A binder at this site on the glutaredoxin domain-containing protein faces a chemically mixed surface. Loops and neighbouring helices set acidic side chains beside aromatic, aliphatic and sulfur-containing ones, so a nanobody must cover nonpolar patches while accommodating the charges between them. All structures and binding effects described here are model predictions, and experiments might show otherwise.

The target sequence is: MNKTPIVFSMEGCPHCDNLKKQLKERKIDFIEKDVDKKENEVLYESFSKKVDSTYLPAVLIGKKAFIAEKSYKTIDQAVDIIESYLQELSHRENR

The starting nanobody is: EVQLVESGGGVVQPGGSLRLSCVASRIIDSIDDMAWYRQTPGNQRDWLATIVDPDNRQYADSVKGRFTVSRDNAKNTVYLQMNSLRPEDTALYYCRDTRRPYWGQGTLVTVSS

Co-folded model of the target and the binder:
């Protein structure tokens, strides 16, 4: 199971920058997917259709999505719930 | 769903000014975080400025001090005031909601004597 967070972002997005900064501060590795790059178009289009949202930043961990206004209201909250979810996944695997 | 329409482009002499507008094409609750970009033929779109309500305004170094982003929430409109225009500012200009990666048709600015 791939547990590495995928962060969908774009240039000129202060909320995207804040999320990435806070993840780095907590030592959480992630893969950034810039939605304006052609190699990410198919993946992002499929993701956004499945979750019925184009809001950025968005985070995908396995099959679980974390999206503004659906999963969180602030970036501080987003990072907290992402960290808690990653810890939960780690505990399930060690049982 | 928000659709944004850019306008206000035109031909202006070097040193001149233009104000671009970015207007929602339908009535919506609000325009949240908005950004301006520009593109010359054969190049990627360059980010210029972002406005995040209420007071966060960020600018690319190439336009800092010359361009100002602002908004009028009553009109669902974001503006880009461009002063001290130079020939290298000639481009197709786009606005975009920073939370929704969609592009409009843009508005053309030509800075030429």
């Amino acid at each position: 199971m791939n547990k590495t967070p995928i962060v969908f972002s774009m240039e000129g997005c202060p909320h995207c920058d804040n999320l990435k900064k806070q993840l780095k501060e907590r030592k959480i590795d992630f893969i950034e997917k810039d939605v304006d790059k052609k190699e990410n178009e198919v993946l992002y289009e499929s993701f956004s259709k499945k979750v019925d949202s184009t809001y950025l930043p968005a985070v995908l961990i396995g099959k679980k999505a974390f999206i503004a206004e659906k999963s969180y209201k602030t970036i501080d909250q987003a990072v907290d719930i992402i960290e808690s979810y990653l810890q939960e996944l780690s505990h399930r695997e060690n049982r | 769903e928000v659709q944004l329409v850019e306008s206000g482009g035109g031909v202006v002499q070097p040193g001149g000014s233009l104000r671009l507008s970015c207007v929602a094409s339908r009535i919506i609750d609000s325009i949240d975080d908005m950004a301006w970009y520009r593109q010359t033929p054969g190049n990627q779109r360059d980010w210029l400025a972002t406005i995040v309500d209420p007071d966060n305004r960020q600018y690319a170094d190439s336009v800092k001090g010359r361009f100002t982003v602002s908004r009028d929430n009553a009109k669902n409109t974001v503006y880009l005031q461009m002063n001290s225009l130079r020939p290298e500012d000639t481009a197709l200009y786009y606005c975009r909601d920073t939370r929704r990666p969609y592009w409009g048709q843009g508005t053309l600015v030509t800075v030429s004597s």

Residues are numbered sequentially along each chain, not by an antibody convention. At the start, the nanobody's framework residues Tyr37 and Trp47 meet the target's Glu11 and Gly12, while CDR1 and CDR2 address its Pro14 and His15. CDR3 runs across the target's Met10, Val35, Asp36, Tyr44 and the loop from Thr54 to Leu56. Each trial makes one swap in the nanobody and is compared with the current lead, initially this starting design.

The first trial changes aspartate 33 to proline in CDR1, and predicted affinity increases. The aspartate forms a hydrogen bond with the target's His15, whereas the proline packs against both Pro14 and His15. Ring-to-ring packing may be worth more here than a polar bond that competes with water, and proline may also stiffen the loop. This variant becomes the current lead.

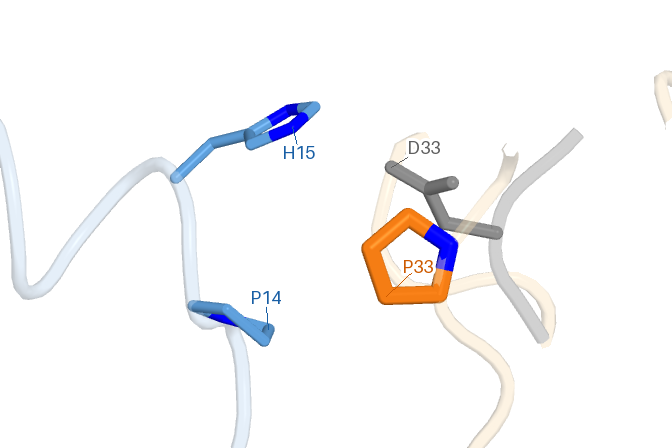
Aspartate 33 to proline beside the target's Pro14 and His15, with the old side chain in gray, the new one in orange and target residues in blue. Throughout, dashed lines are the polar contacts of just the one model drawn; only those that persist from model to model count as bonds in the text.

In CDR3, swapping arginine 96 to glutamate is expected to reduce affinity sharply. Arg96 lies against the target's Met10 and forms a salt bridge with Asp36; with glutamate, no reliable binding arrangement emerges. Reversing the charge probably turns attraction to Asp36 into repulsion, so the arginine stays.

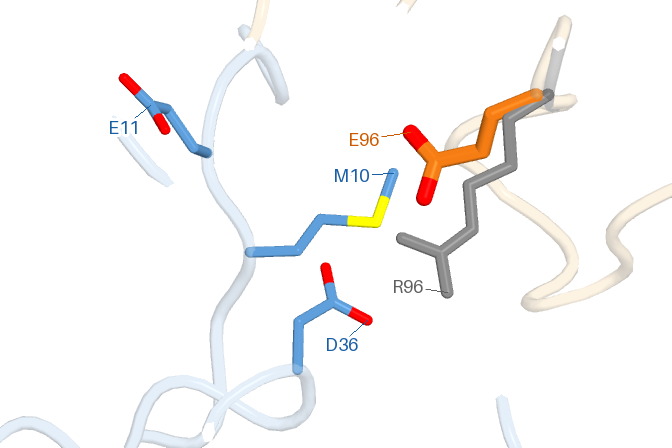
Arginine 96 to glutamate, with the variant laid onto the earlier design's pose, near the target's Met10, Glu11 and Asp36.

Changing proline 101 to glycine, also in CDR3, gives a variant that underperforms badly in silico. The proline nestles among the target's Val35, Tyr44, Thr54 and Leu56, while glycine only grazes Met10 and Thr54. The nanobody's Arg100 gains a backbone hydrogen bond to Thr54, but its Tyr102 loses hold of that residue. Glycine likely leaves a largely nonpolar hollow unfilled and loosens the loop.

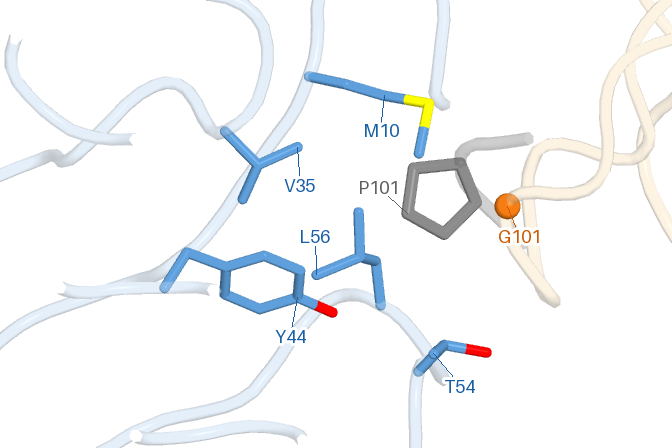
Proline 101 to glycine among the target's Met10, Val35, Tyr44, Thr54 and Leu56.

Next door, arginine 100 to serine leaves predicted affinity about the same. Packing on the target's Tyr55 gives way to a hydrogen bond with Thr54, while the nanobody's Tyr102 loses its own bond to that threonine. Gains and losses may cancel, and the positive charge appears dispensable. The current lead is unchanged.

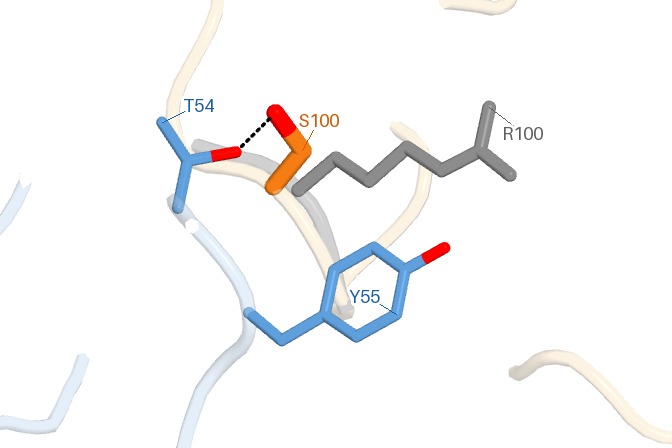
Arginine 100 to serine beside the target's Thr54 and Tyr55.

With proline 101 to glutamate, predicted affinity decreases steeply. The proline's snug fit against the target's Val35, Tyr44, Thr54 and Leu56 has no dependable counterpart, because the variant's placement is uncertain. A carboxylate would plausibly be costly to bury in this hollow, especially with the target's Asp36 nearby.

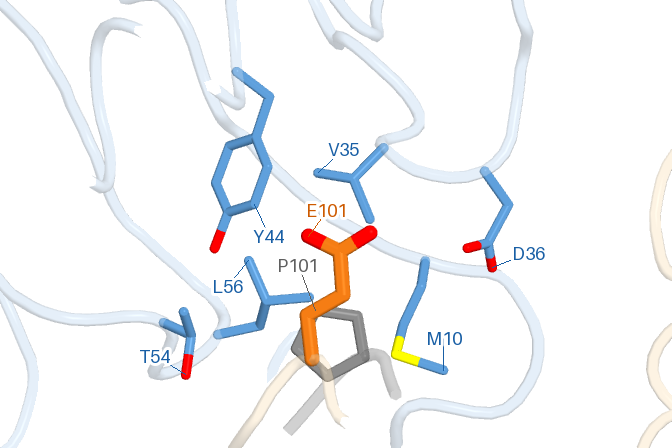
Proline 101 to glutamate near the target's Val35, Asp36, Tyr44, Thr54 and Leu56.

The swap of arginine 96 to proline underperforms by a wide margin in silico, and the complex cannot be modelled with confidence. Proline offers neither the arginine's long reach along the target's Met10 nor a charge for Asp36, and it may distort the base of CDR3. Alongside the glutamate result, this suggests that losing the arginine is costly even without added repulsion.

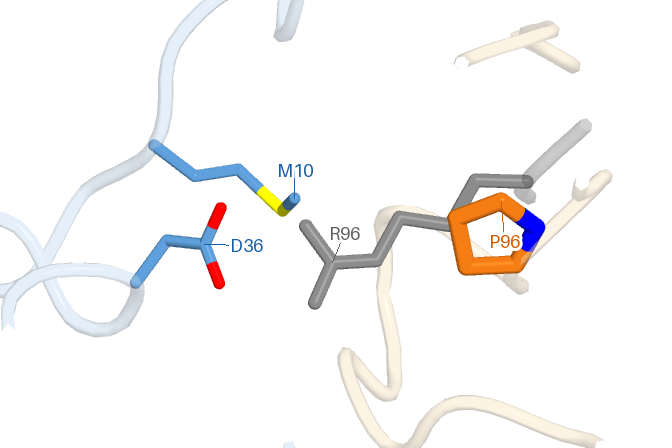
Arginine 96 to proline near the target's Met10 and Asp36.

Converting threonine 98 to valine in CDR3 is expected to reduce affinity greatly. In the current lead, Thr98 rests on the target's Met10 and Cys13, but the valine variant finds no convincing position on the target. The two side chains are nearly the same shape, so packing does not explain the loss. The hydroxyl may help organise the loop.

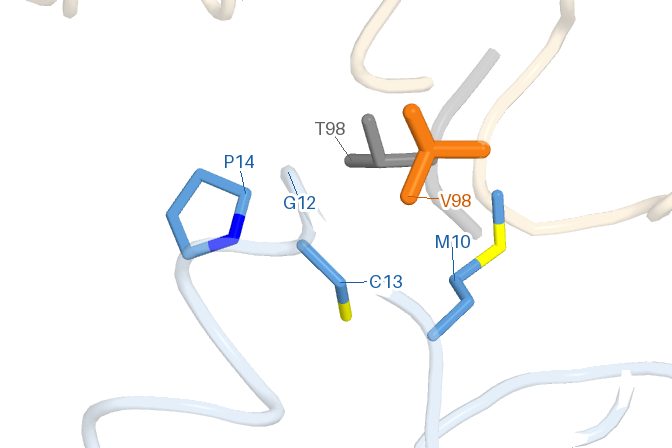
Threonine 98 to valine beside the target's Met10, Gly12, Cys13 and Pro14.

Back in CDR1, predicted affinity decreases on changing proline 33 to histidine. The histidine packs on the target's His15 and hydrogen-bonds to it, but gives up the proline's contact with Pro14, and the nanobody's Thr98 slips off Met10. Both aspartate and histidine bond to His15 yet trail proline, which suggests that a compact ring reaching Pro14 matters more. Pro33 is retained.

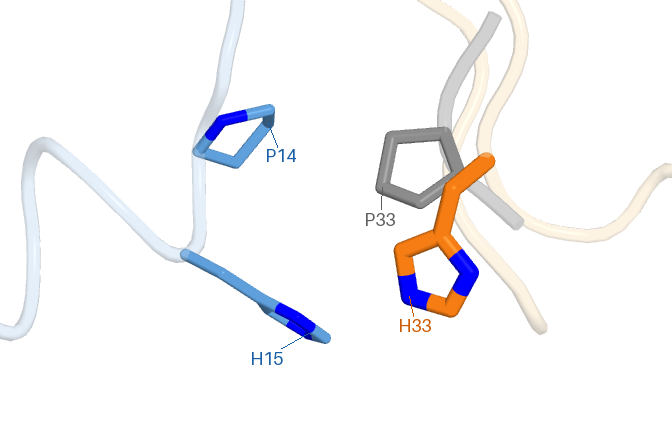
Proline 33 to histidine beside the target's Pro14 and His15.

The trial of tyrosine 102 to isoleucine, at the end of CDR3, performs on a par with the current lead in silico and is not adopted. Tyrosine both packs on the target's Thr54 and hydrogen-bonds to it, whereas isoleucine makes no lasting contact. These interactions therefore seem to contribute little.

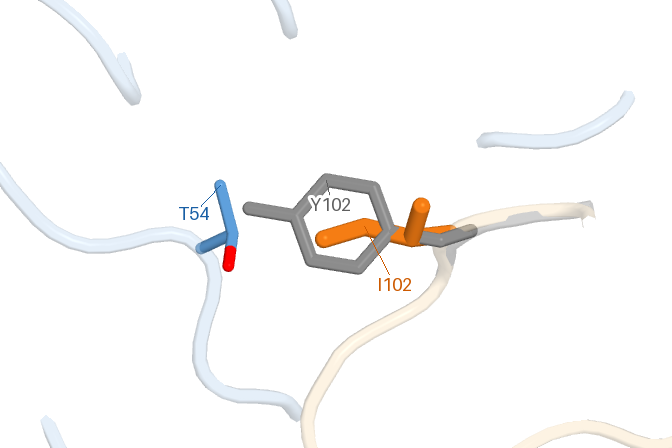
Tyrosine 102 to isoleucine near the target's Thr54.

Lengthening threonine 98 to methionine brings a large decrease in predicted affinity. In place of the threonine's fit against the target's Met10 and Cys13, no trustworthy complex is obtained. Crowding may contribute, but the similarly sized valine also fares poorly, so the position probably needs the hydroxyl as well as a small side chain.

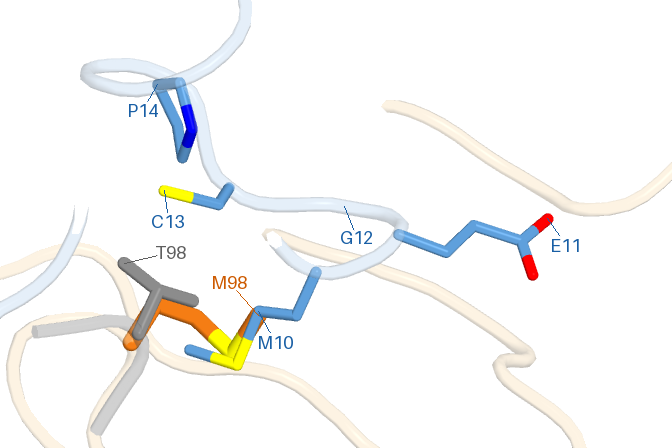
Threonine 98 to methionine near the target's Met10, Glu11, Gly12, Cys13 and Pro14.

A swap of proline 101 to arginine underperforms in silico, though less severely than glycine or glutamate. Arginine keeps contact with the target's Val35 and Tyr44 and adds a hydrogen bond to the Val35 backbone. However, it leaves Thr54 and Leu56, and the nanobody's Tyr102 also parts from Thr54. Its aliphatic stem seems to supply only part of the packing that the proline ring provides.

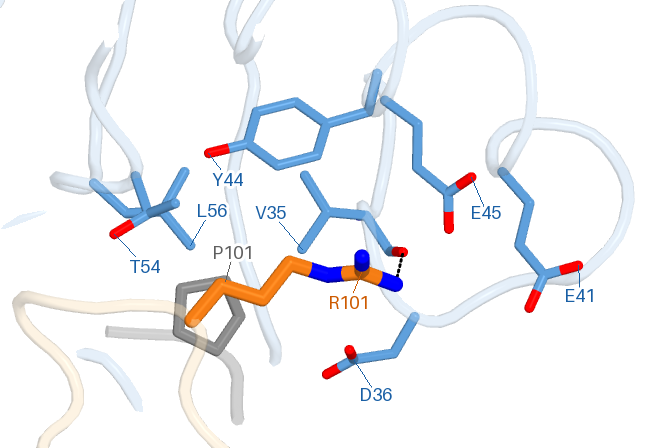
Proline 101 to arginine among the target's Val35, Asp36, Glu41, Tyr44, Glu45, Thr54 and Leu56.

Exchanging arginine 99 for phenylalanine in CDR3 is expected to reduce affinity. In the current lead, Arg99 leans on the target's His15, forms a salt bridge with Glu69 and shares a backbone-to-backbone hydrogen bond with Leu56. Phenylalanine trades these for packing on Tyr55, and the nanobody's Tyr102 loses its contacts with Thr54. The aromatic contact apparently cannot repay the lost charge pairing and backbone anchor.

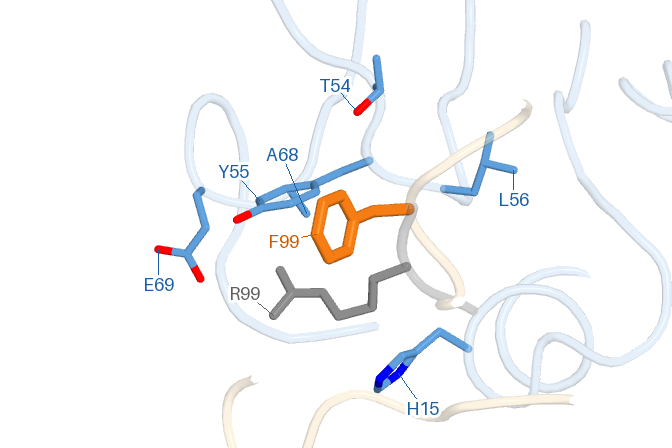
Arginine 99 to phenylalanine near the target's His15, Tyr55, Leu56 and Glu69.

One position along, arginine 100 to phenylalanine outperforms the current lead in silico. Both side chains pack on the target's Tyr55, and the nanobody's Pro101 loses its contact with Val35, so the contact pattern alone does not account for the gain. A rigid aromatic ring may cover the tyrosine better than a flexible, charged chain, consistent with serine showing that the charge is unnecessary. Phe100 is carried forward with Pro33.

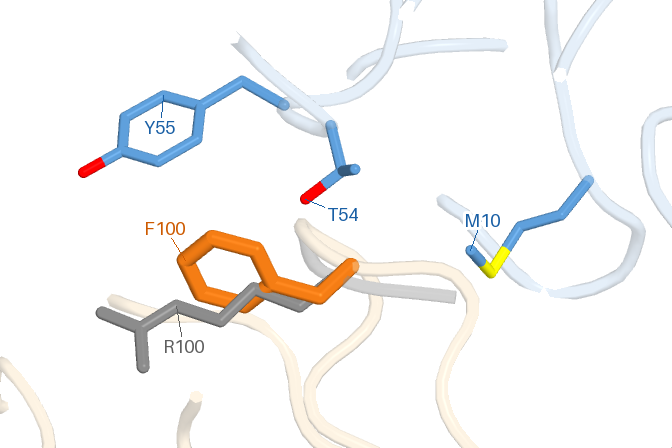
Arginine 100 to phenylalanine near the target's Met10, Thr54 and Tyr55.

In CDR2, glutamine 58 to arginine is expected to enhance affinity. Glutamine has no persistent contact with the target, and arginine only brushes its Asp17. Longer-range attraction to that acidic residue is a plausible cause, although so faint a contact is weak evidence. Arg58 joins the current lead.

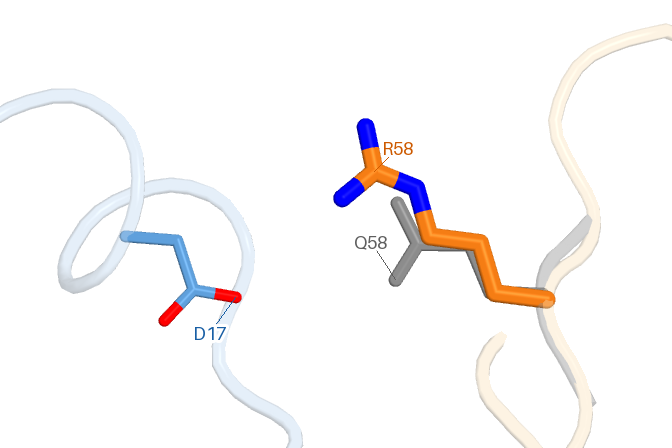
Glutamine 58 to arginine near the target's Asp17.

Predicted affinity holds steady when valine 52 is changed to isoleucine in CDR2. Either residue packs on the target's Pro14, so the extra carbon appears to be tolerated without adding useful contact. Valine is kept.

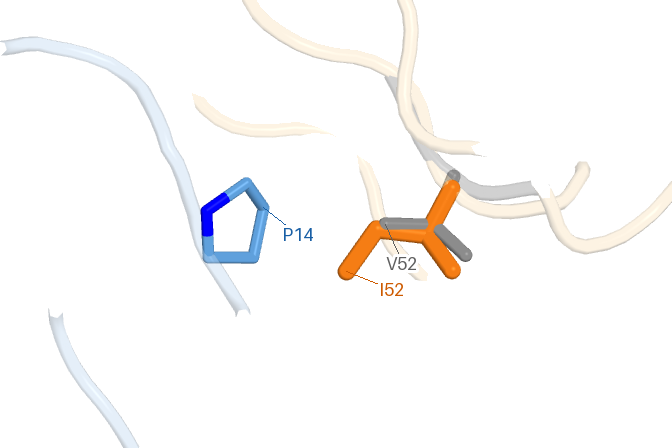
Valine 52 to isoleucine beside the target's Pro14.

Changing serine 30 to aspartate in CDR1 makes no appreciable difference in silico. Neither side chain engages the target consistently, and the added charge probably remains in solvent. The swap is set aside.

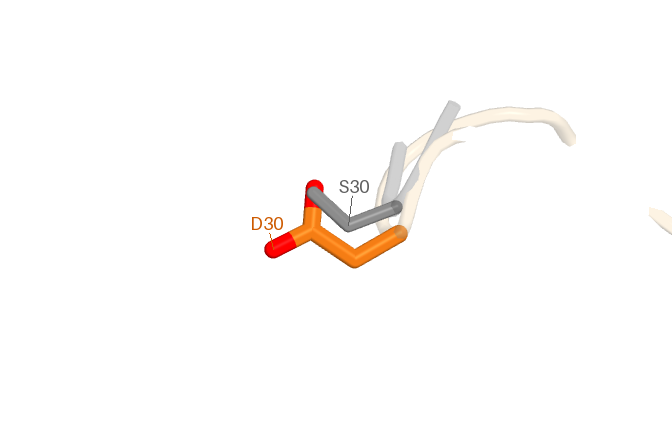
Serine 30 to aspartate, with no target residue close enough to be drawn.

The CDR2 swap of arginine 57 to lysine is expected to leave affinity essentially unchanged. It preserves the positive charge at a position where neither residue holds a contact with the target, and arginine remains.

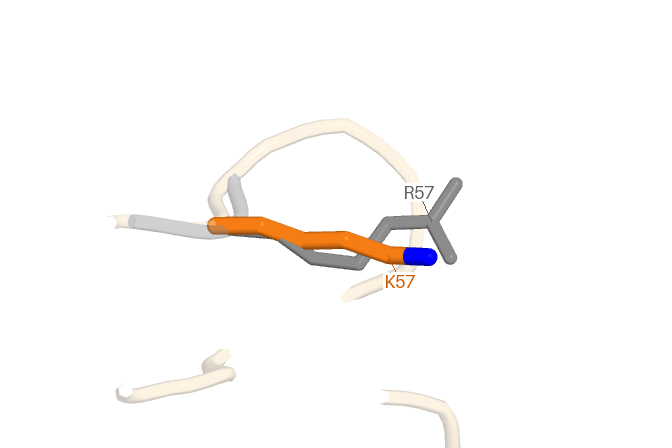
Arginine 57 to lysine, with no target residue close enough to be drawn.

The best design overall combines aspartate 33 to proline, glutamine 58 to arginine and arginine 100 to phenylalanine. It far outperforms the starting nanobody in silico, and its interface is predicted with confidence.

Its sequence is: EVQLVESGGGVVQPGGSLRLSCVASRIIDSIDPMAWYRQTPGNQRDWLATIVDPDNRRYADSVKGRFTVSRDNAKNTVYLQMNSLRPEDTALYYCRDTRFPYWGQGTLVTVSS

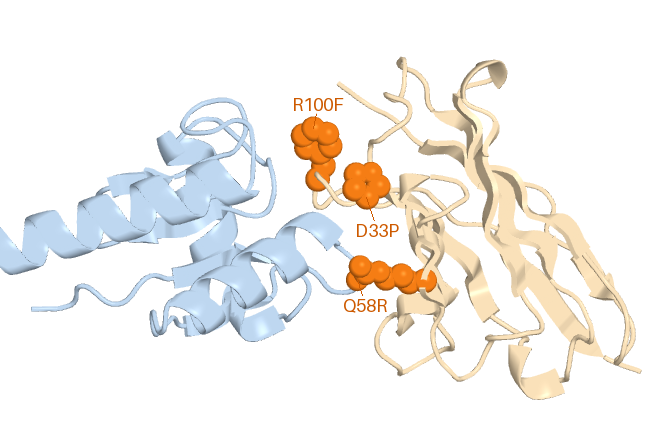
The whole final complex, with the target in pale blue, the nanobody in pale orange and the side chains that differ from the start as orange spheres.

For this target, the predictions favor an interface carried mainly by the nanobody's CDR3. Position 96 prefers a long, positive side chain spanning the target's Met10 and Asp36, and position 98 a small, hydroxyl-bearing one against Met10 and Cys13. Arg99 maintains the backbone bond to the target's Leu56, an aromatic ring at 100 suits Tyr55, and proline at 101 fits against Tyr44, Thr54 and Leu56.

Outside CDR3, the predictions favor proline at 33 over the target's Pro14 and His15, valine or isoleucine at 52 on Pro14, and a positive charge at 58 in the vicinity of Asp17. The nanobody's Tyr37, Trp47 and Thr50 keep their contacts with the target's stretch from Glu11 to Pro14, though their importance is untested, while positions 30, 57 and 102 tolerate the swaps tried. The predictions argue against removing the arginines at 96 and 99, making 98 nonpolar, placing glycine or a charge at 101, and trading the ring packing at 33 for a hydrogen bond.